The target is an HPr family phosphocarrier protein from Bacillus.

Target sequence, whose residues appear without a prefix: MIEKQYTIIASTGFARAATLLVRAACKFHSHVFLLHQKKCVNLKNPPKSLIDVMSLGITPGTHIQIRAEGIDEEQALQTIENQVGRSGFIDSS

Starting antibody Fv, numbered sequentially along its heavy (H:) and light (L:) chains: VH: EVQLVQSGAEVKKPGASVKVSCKASGYTFTSYAIHWVRQAPGQGLEWIGGIEPQSGYKFYRRKFQGRVTMTADTSTSTVYMELSSLRSEDTAVYYCARDGDDNSALPYWGQGTLVTVSS VL: DVQVTQSPSSLSASVGDRVTITCRSSESLDLGFVGDELSWYLHKPGKAPQLLIYEASNRASGVPDRFSGSGSGTDFTLTISSLQPEDFATYYCQQSQYLPYTFGQGTKVEIK

Structure prediction before any mutation:
Amino acid sequence: MIEKQYTIIASTGFARAATLLVRAACKFHSHVFLLHQKKCVNLKNPPKSLIDVMSLGITPGTHIQIRAEGIDEEQALQTIENQVGRSGFIDSS
Amino acid sequence: EVQLVQSGAEVKKPGASVKVSCKASGYTFTSYAIHWVRQAPGQGLEWIGGIEPQSGYKFYRRKFQGRVTMTADTSTSTVYMELSSLRSEDTAVYYCARDGDDNSALPYWGQGTLVTVSS
Amino acid sequence: DVQVTQSPSSLSASVGDRVTITCRSSESLDLGFVGDELSWYLHKPGKAPQLLIYEASNRASGVPDRFSGSGSGTDFTLTISSLQPEDFATYYCQQSQYLPYTFGQGTKVEIK
Repeated sequence: MIEKQYTIIASTGFARAATLLVRAACKFHSHVFLLHQKKCVNLKNPPKSLIDVMSLGITPGTHIQIRAEGIDEEQALQTIENQVGRSGFIDSS
Repeated sequence: EVQLVQSGAEVKKPGASVKVSCKASGYTFTSYAIHWVRQAPGQGLEWIGGIEPQSGYKFYRRKFQGRVTMTADTSTSTVYMELSSLRSEDTAVYYCARDGDDNSALPYWGQGTLVTVSS
Repeated sequence: DVQVTQSPSSLSASVGDRVTITCRSSESLDLGFVGDELSWYLHKPGKAPQLLIYEASNRASGVPDRFSGSGSGTDFTLTISSLQPEDFATYYCQQSQYLPYTFGQGTKVEIK
């Protein structure tokens, strides 16, 4: 299991960022979760995953954690960081 | 302008190894995966694997696991693919390619490197 | 592994013809709300492959509007509305939703 924290830096295009999170997570064998303010969302259960992410009320300046568990957990997190980070939505720290 | 420039053609004997380089420019090297794709004569395109340069994590197609090694040198913005225990069926043009901004399509390609394995 | 299979394997056509190539995925690429990771490439001998379509229907930068992609889930189509001399090439679909990424076997479009 691996978990990383990210800071939310933009609110524009959040629906696109949420779709990128779910689509990237679904590429891998690992289980992938988004954690925000003690809520946990399974990213590998579309289309429900998208609805759940959108319902979290995430705002700029707050933190999320992405947790990955499985044989390709490190690749899953790196792909999410790259594809979602390139959209300007998160800042990896 | 995104560019991927590969090393020149190679001729190898069966059982040898080959190392092909792919030098990237025009974008933030550490923010994109580099994939390797080959085409043997008379055959289609075949995905070999990829590397994420920032972390060094690699993904290989199972048939190449154990014979392929991908590495990245962030100081020169260069990815390498090494294929060992070469056979005649490894004769192909080898391409590096960069993934998309927010998707896993391949919008940018190197010019290709012909690797010939002959007895 | 997710396989993608193209049809036809080859075709002969004339300049100005409408050309249709299909791609079928062994597993659905549709996740709802999000574009399917199915792409189309043009490849000529001695040249690098060129991305034409990404996310099933989005035209890549600089690609002429005679190229269009459609479909979702398991069935996808590349259409060339009016074939030009530079379009005689081999076309590949690729799925990149599930590792390992896989290409179709290719469709060679030849001049009649």

Every structure and outcome here reflects how a prediction model sees the interface, and none comes from an experiment.

## Round 1: H:Y57

In CDR-H2, H:Y57 lies against target E74 and hydrogen-bonds to it. What happens with the swap H:Y57->V?

Predicted binding is stronger, and this design becomes the reference, the one that further swaps build on. Valine touches E74 and Q75, while the H:K58 backbone gains a hydrogen bond to Q75. A smaller side chain may let the loop settle against this helix.

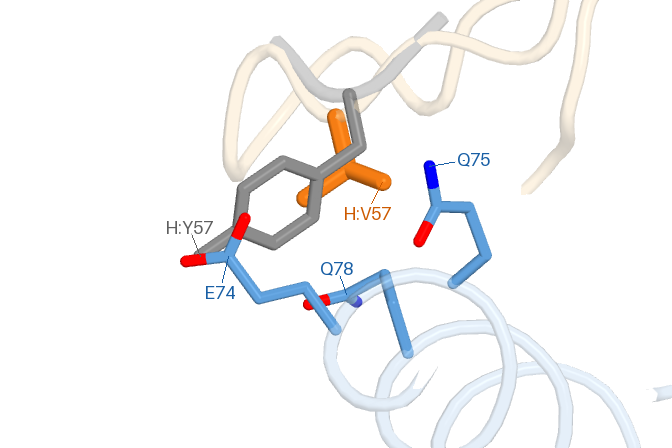
H:Y57->V near E74, Q75 and Q78, with the old side chain gray, the new one orange and target residues blue. These views use one predicted model apiece and draw its polar contacts as dashes; the description keeps to bonds found in a majority of the models.

## Round 2: Two light-chain loops

L:F33 rests on P47 and L50, the L:G35 backbone hydrogen-bonds to R23, and L:Q97 bonds to the backbone of R23. How does L:F33->L/L:G35->P/L:Q97->L fare?

Predicted binding is much weaker. No reliable pose emerges, so contacts cannot explain why. One possibility is that proline distorts a loop that needs glycine's flexibility.

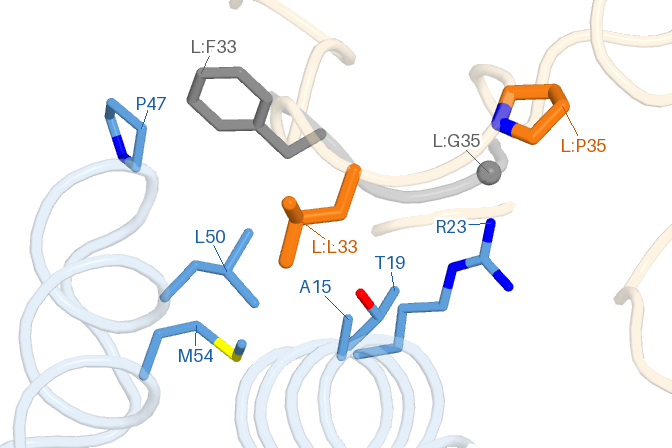
L:F33->L/L:G35->P, with target residues including R23, P47 and L50.

## Round 3: Both third loops

H:D102 forms a salt bridge with R16, touches L20 and bonds through its backbone to R23. H:S104 hydrogen-bonds to K27 and Q83, and L:Y101 grazes K27. What follows from H:D102->S/H:S104->G/L:Y101->L?

The combination is expected to reduce affinity sharply. The model again cannot place the antibody with confidence; removing several polar groups at once is a plausible cause.

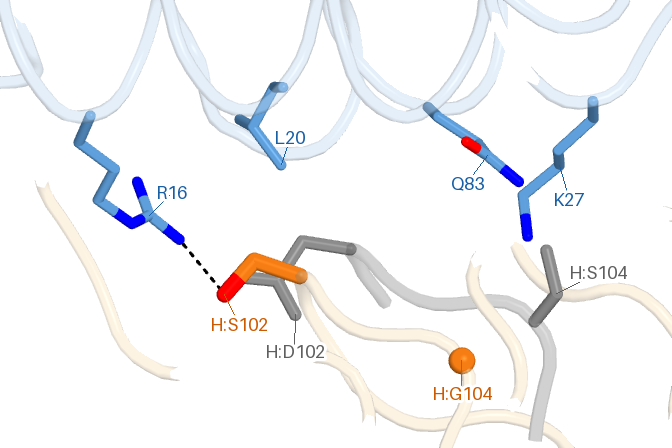
H:D102->S/H:S104->G beside R16, L20, K27 and Q83.

## Round 4: Two acids and a ring

H:D102 pairs with R16, L:E37 pairs with R23 and K27, and L:F33 covers P47 and L50. What would you expect of H:D102->T/L:F33->Y/L:E37->Q?

Predicted binding is greatly reduced. Tyrosine keeps the ring's contacts, threonine keeps only the backbone bond to R23, and glutamine still leans on R23. The salt bridges from both positions disappear, and losing two acids together probably matters on so basic a surface.

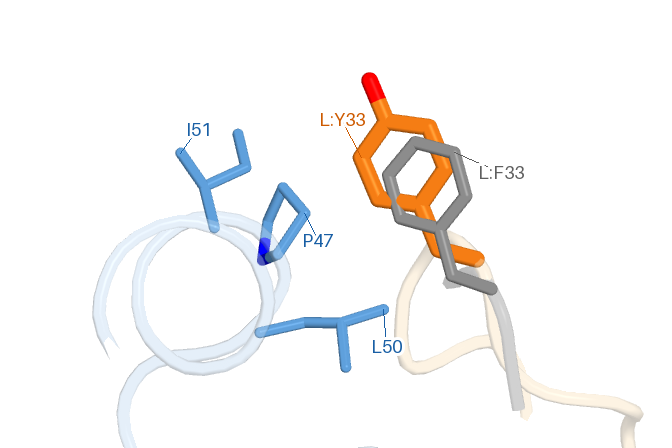
L:F33->Y beside P47, L50 and I51.

## Round 5: Around K27

H:N103 only brushes R23 and Q83, L:Q97 bonds to the R23 backbone, and L:Y98 skims C26 and K27. Where does H:N103->L/L:Q97->L/L:Y98->R lead?

It is predicted to strengthen binding greatly, and all three swaps enter the reference. H:L103 nestles among R23, A24, K27 and Q83, with a backbone hydrogen bond to K27, while L:L97 meets C26. L:R98 sits near the similarly charged K44, hardly an obvious benefit. The leucines may help by covering nonpolar parts of the helix, including the stems of its basic residues, though no swap is tested alone.

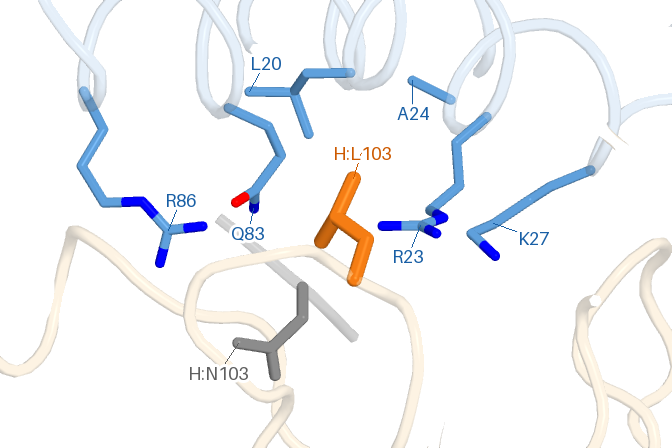
H:N103->L among target residues including R23, A24, K27 and Q83.

## Round 6: Three larger side chains

H:S55 touches Q78, L:V34 touches T19, and the L:S96 backbone bonds to K27. What does H:S55->L/L:V34->R/L:S96->W do?

It leaves predicted binding far weaker. Leucine and tryptophan preserve the old contacts, but arginine finds no stable partner, and H:L103 loses touch with R23. Added bulk and positive charge may disturb the neighboring loops.

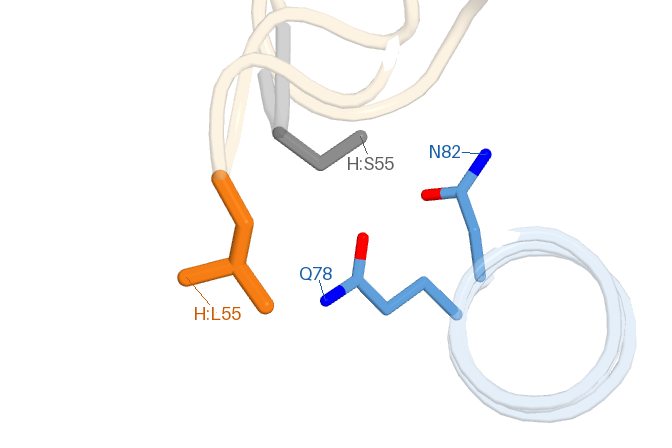
H:S55->L beside Q78 and N82.

## Round 7: Facing R23 and R86

The H:S31 backbone bonds to R86, H:L103 lies among R23, A24, K27 and Q83, and L:E37 forms a salt bridge with R23. How about H:S31->R/H:L103->S/L:E37->Q?

Predicted binding is essentially unchanged, and the reference stays. Arginine retains the backbone bond, while serine and glutamine scarcely reach R23. New hydrogen bonds, from H:S104 to K27 and from L:R98 to the C26 backbone, may compensate. In this combination, neither the leucine nor the acid is indispensable.

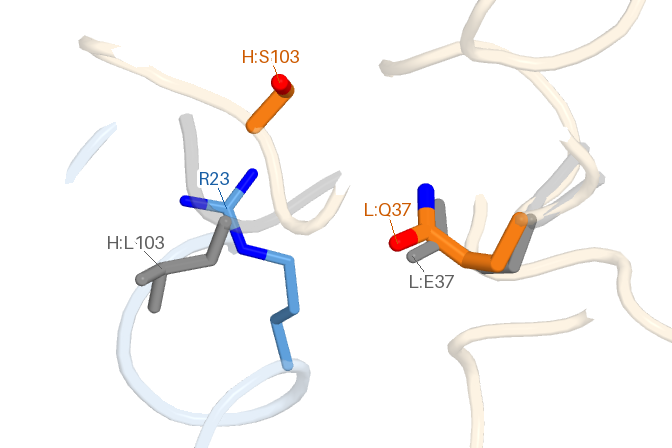
H:L103->S/L:E37->Q near R23, with the old binder overlaid on the new pose.

## Round 8: Along R23, K27 and F28

H:S104 now just grazes R23, with which L:E37 pairs. L:L99 lies against K27 and F28 and shares a backbone-to-backbone hydrogen bond with K27. Which way does H:S104->L/L:E37->D/L:L99->V go?

These swaps are predicted to weaken binding. The new leucine contacts R23 and aspartate keeps the salt bridge, but valine gives up F28 and the backbone bond. H:L103 also lets go of K27, so a looser hold on this end of the helix may be responsible.

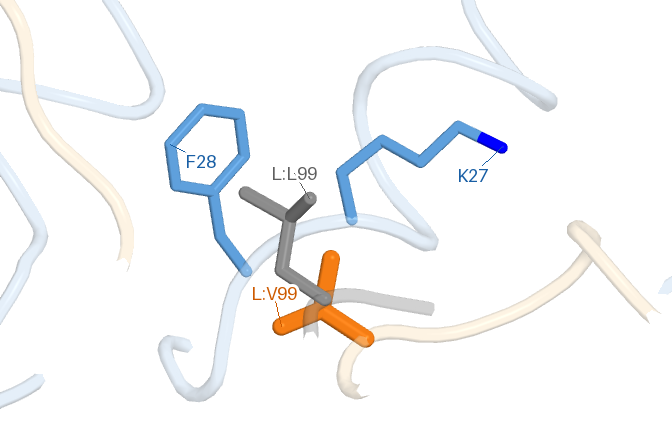
L:L99->V beside K27 and F28.

## Round 9: Three separate loops

H:K58 and H:S104 make only glancing contact with Q75 and R23, respectively, while L:L31 rests on V22, R23 and P46. What comes of H:K58->R/H:S104->P/L:L31->N?

Predicted binding is much reduced, and the pose shifts. The H:R58 backbone bonds to Q75 and proline touches R23, but asparagine hardly reaches the leucine's old patch, and H:L103 slips off R23 and A24. Lost hydrophobic contact or a constrained CDR-H3 could each contribute.

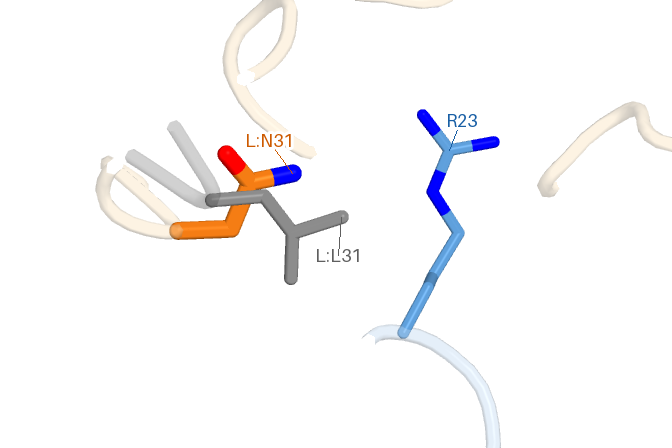
L:L31->N near R23, with the old binder overlaid on the new pose.

## Round 10: CDR-H2 and CDR-L1

H:E52 hydrogen-bonds to T79 and N82, H:V57 touches Q75 and Q78, and L:L31 covers V22, R23 and P46. What is your guess for H:E52->N/H:V57->I/L:L31->W?

The set is expected to reduce affinity. Isoleucine adds E74, tryptophan trades P46 for T19, and asparagine loses glutamate's hydrogen bonds. H:D102 also moves its salt bridge from R16 to R23. The new contacts apparently do not repay those lost.

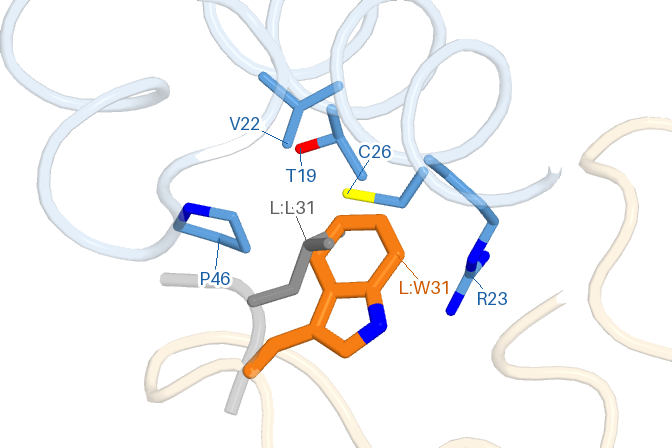
L:L31->W among T19, V22, R23, C26 and P46.

## Round 11: Two tyrosines and a glycine

H:V57 touches Q75 and Q78, H:S104 brushes R23, and L:R98 lies near the positive K44. What happens when H:V57->Y/H:S104->G/L:R98->Y restores two starting residues and adds a glycine?

Predicted binding is far weaker. H:Y57 keeps valine's contacts and L:Y98 meets C26, but glycine has no lasting contact, and both H:L103 and L:L99 lose their backbone bonds to K27. Glycine may loosen CDR-H3, although the reversions could also matter.

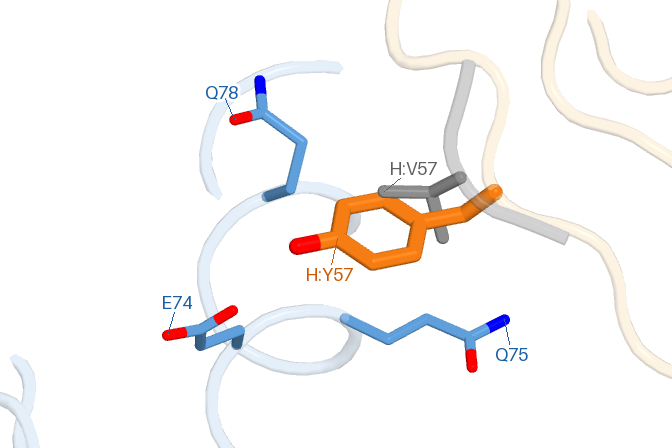
H:V57->Y beside E74, Q75 and Q78.

## Round 12: H:S104, L:E37 and L:L99

As before, H:S104 grazes R23, L:E37 pairs with it, and L:L99 contacts K27 and F28. How does H:S104->N/L:E37->D/L:L99->Y compare with the reference?

Predicted binding is improved, and the reference takes all three swaps. Asparagine lies against R23, aspartate maintains the salt bridge, and tyrosine holds K27 and F28 with the backbone bond intact. Round 8 also includes L:E37->D, so the difference between the two lies at the other positions. An aromatic ring may suit F28, and a polar amide may suit the surroundings of R23.

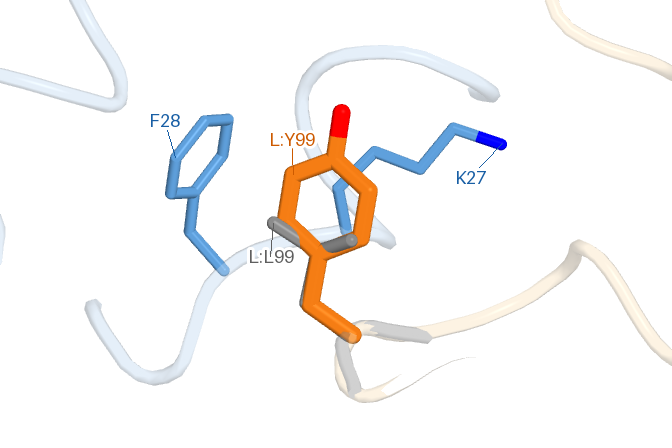
L:L99->Y beside K27 and F28.

## Round 13: L:Y99

L:Y99 rests on K27 and F28, with its backbone bonded to that of K27. What does L:Y99->T do by itself?

This swap is predicted to weaken binding. Threonine touches K27 and hydrogen-bonds to its backbone, but misses F28, as valine does in round 8. Both are short and beta-branched, which suggests that this position needs the reach of leucine or tyrosine.

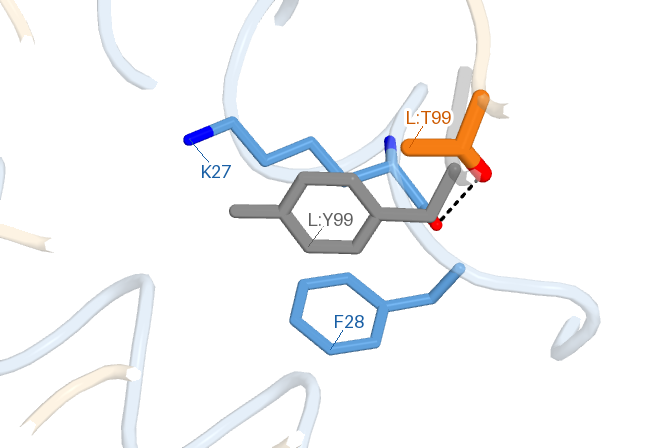
L:Y99->T beside K27 and F28.

## Round 14: Three changes of charge

H:S55 touches Q78, L:E55 forms a salt bridge with R23, and the L:S96 backbone bonds to K27. What should we expect from H:S55->D/L:E55->R/L:S96->R?

Predicted binding is much weaker. Aspartate gains hydrogen bonds to Q78 and N82, but both new arginines sit close to R23. Replacing an attraction with two sources of repulsion is the likeliest explanation.

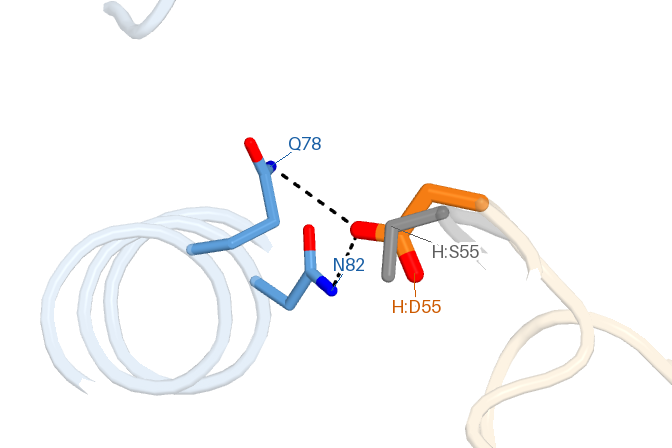
H:S55->D beside Q78 and N82.

## Round 15: Across the heavy-chain loops

H:Y32 leans on R86 and H:S55 on Q78, while H:D102 pairs with R16 and bonds through its backbone to R23. Where does H:Y32->K/H:S55->D/H:D102->N land?

Predicted binding is about the same, so the reference stands. Lysine scarcely meets R86, aspartate again bonds to Q78 and N82, and asparagine hydrogen-bonds to R16 while keeping the backbone bond. H:E52 leaves T79 and N82 for a salt bridge with R86. Gains and losses seem to cancel.

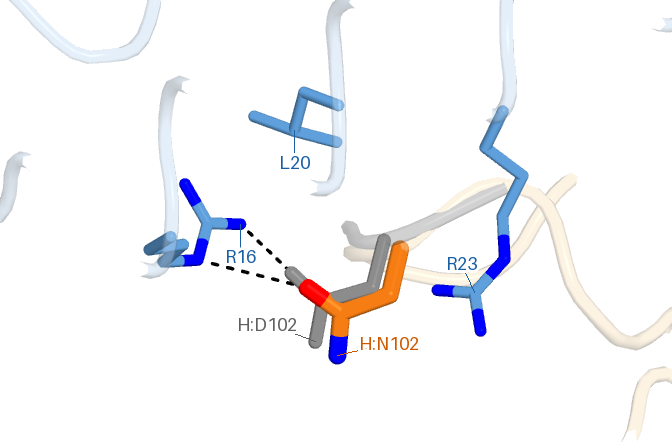
H:D102->N beside R16, L20 and R23.

## What this target wants

The best design comes from round 12 and carries H:Y57->V/H:N103->L/H:S104->N/L:E37->D/L:Q97->L/L:Y98->R/L:L99->Y. Its interface is modelled with confidence, and its predicted binding is much stronger than that of the starting design.

Final sequence: VH: EVQLVQSGAEVKKPGASVKVSCKASGYTFTSYAIHWVRQAPGQGLEWIGGIEPQSGVKFYRRKFQGRVTMTADTSTSTVYMELSSLRSEDTAVYYCARDGDDLNALPYWGQGTLVTVSS VL: DVQVTQSPSSLSASVGDRVTITCRSSESLDLGFVGDDLSWYLHKPGKAPQLLIYEASNRASGVPDRFSGSGSGTDFTLTISSLQPEDFATYYCQQSLRYPYTFGQGTKVEIK

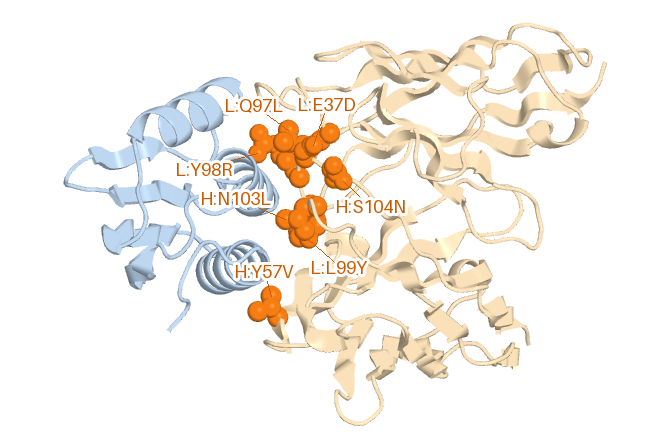
The whole final complex, with the target pale blue, the binder pale orange and side chains that differ from the start as orange spheres.

The predictions favor acids facing the target's arginines: L:D37 and L:E55 at R23, H:D102 at R16, and H:D101 at R86. An amide at light position 37 or heavy position 102 is tolerated in some combinations. K27 is held by backbone hydrogen bonds from H:L103, L:S96 and L:Y99, so loop shape probably matters alongside charge.

Around these polar contacts, they favor nonpolar side chains: L:L31 on V22 and P46, L:F33 on L50 and M54, L:L97 on C26, and H:L103 on L20 and A24, though the last can be replaced in at least one setting. H:E52 adds hydrogen bonds to T79 and N82. The single swaps give the clearest preferences, for valine over tyrosine at heavy position 57 and for tyrosine, which reaches F28, over threonine at light position 99.

With less certainty, since the swaps come in groups, the predictions disfavor positive charge near R23, removing the acids at heavy 102 and light 37 together, glycine or proline at heavy 104, and proline at light 35.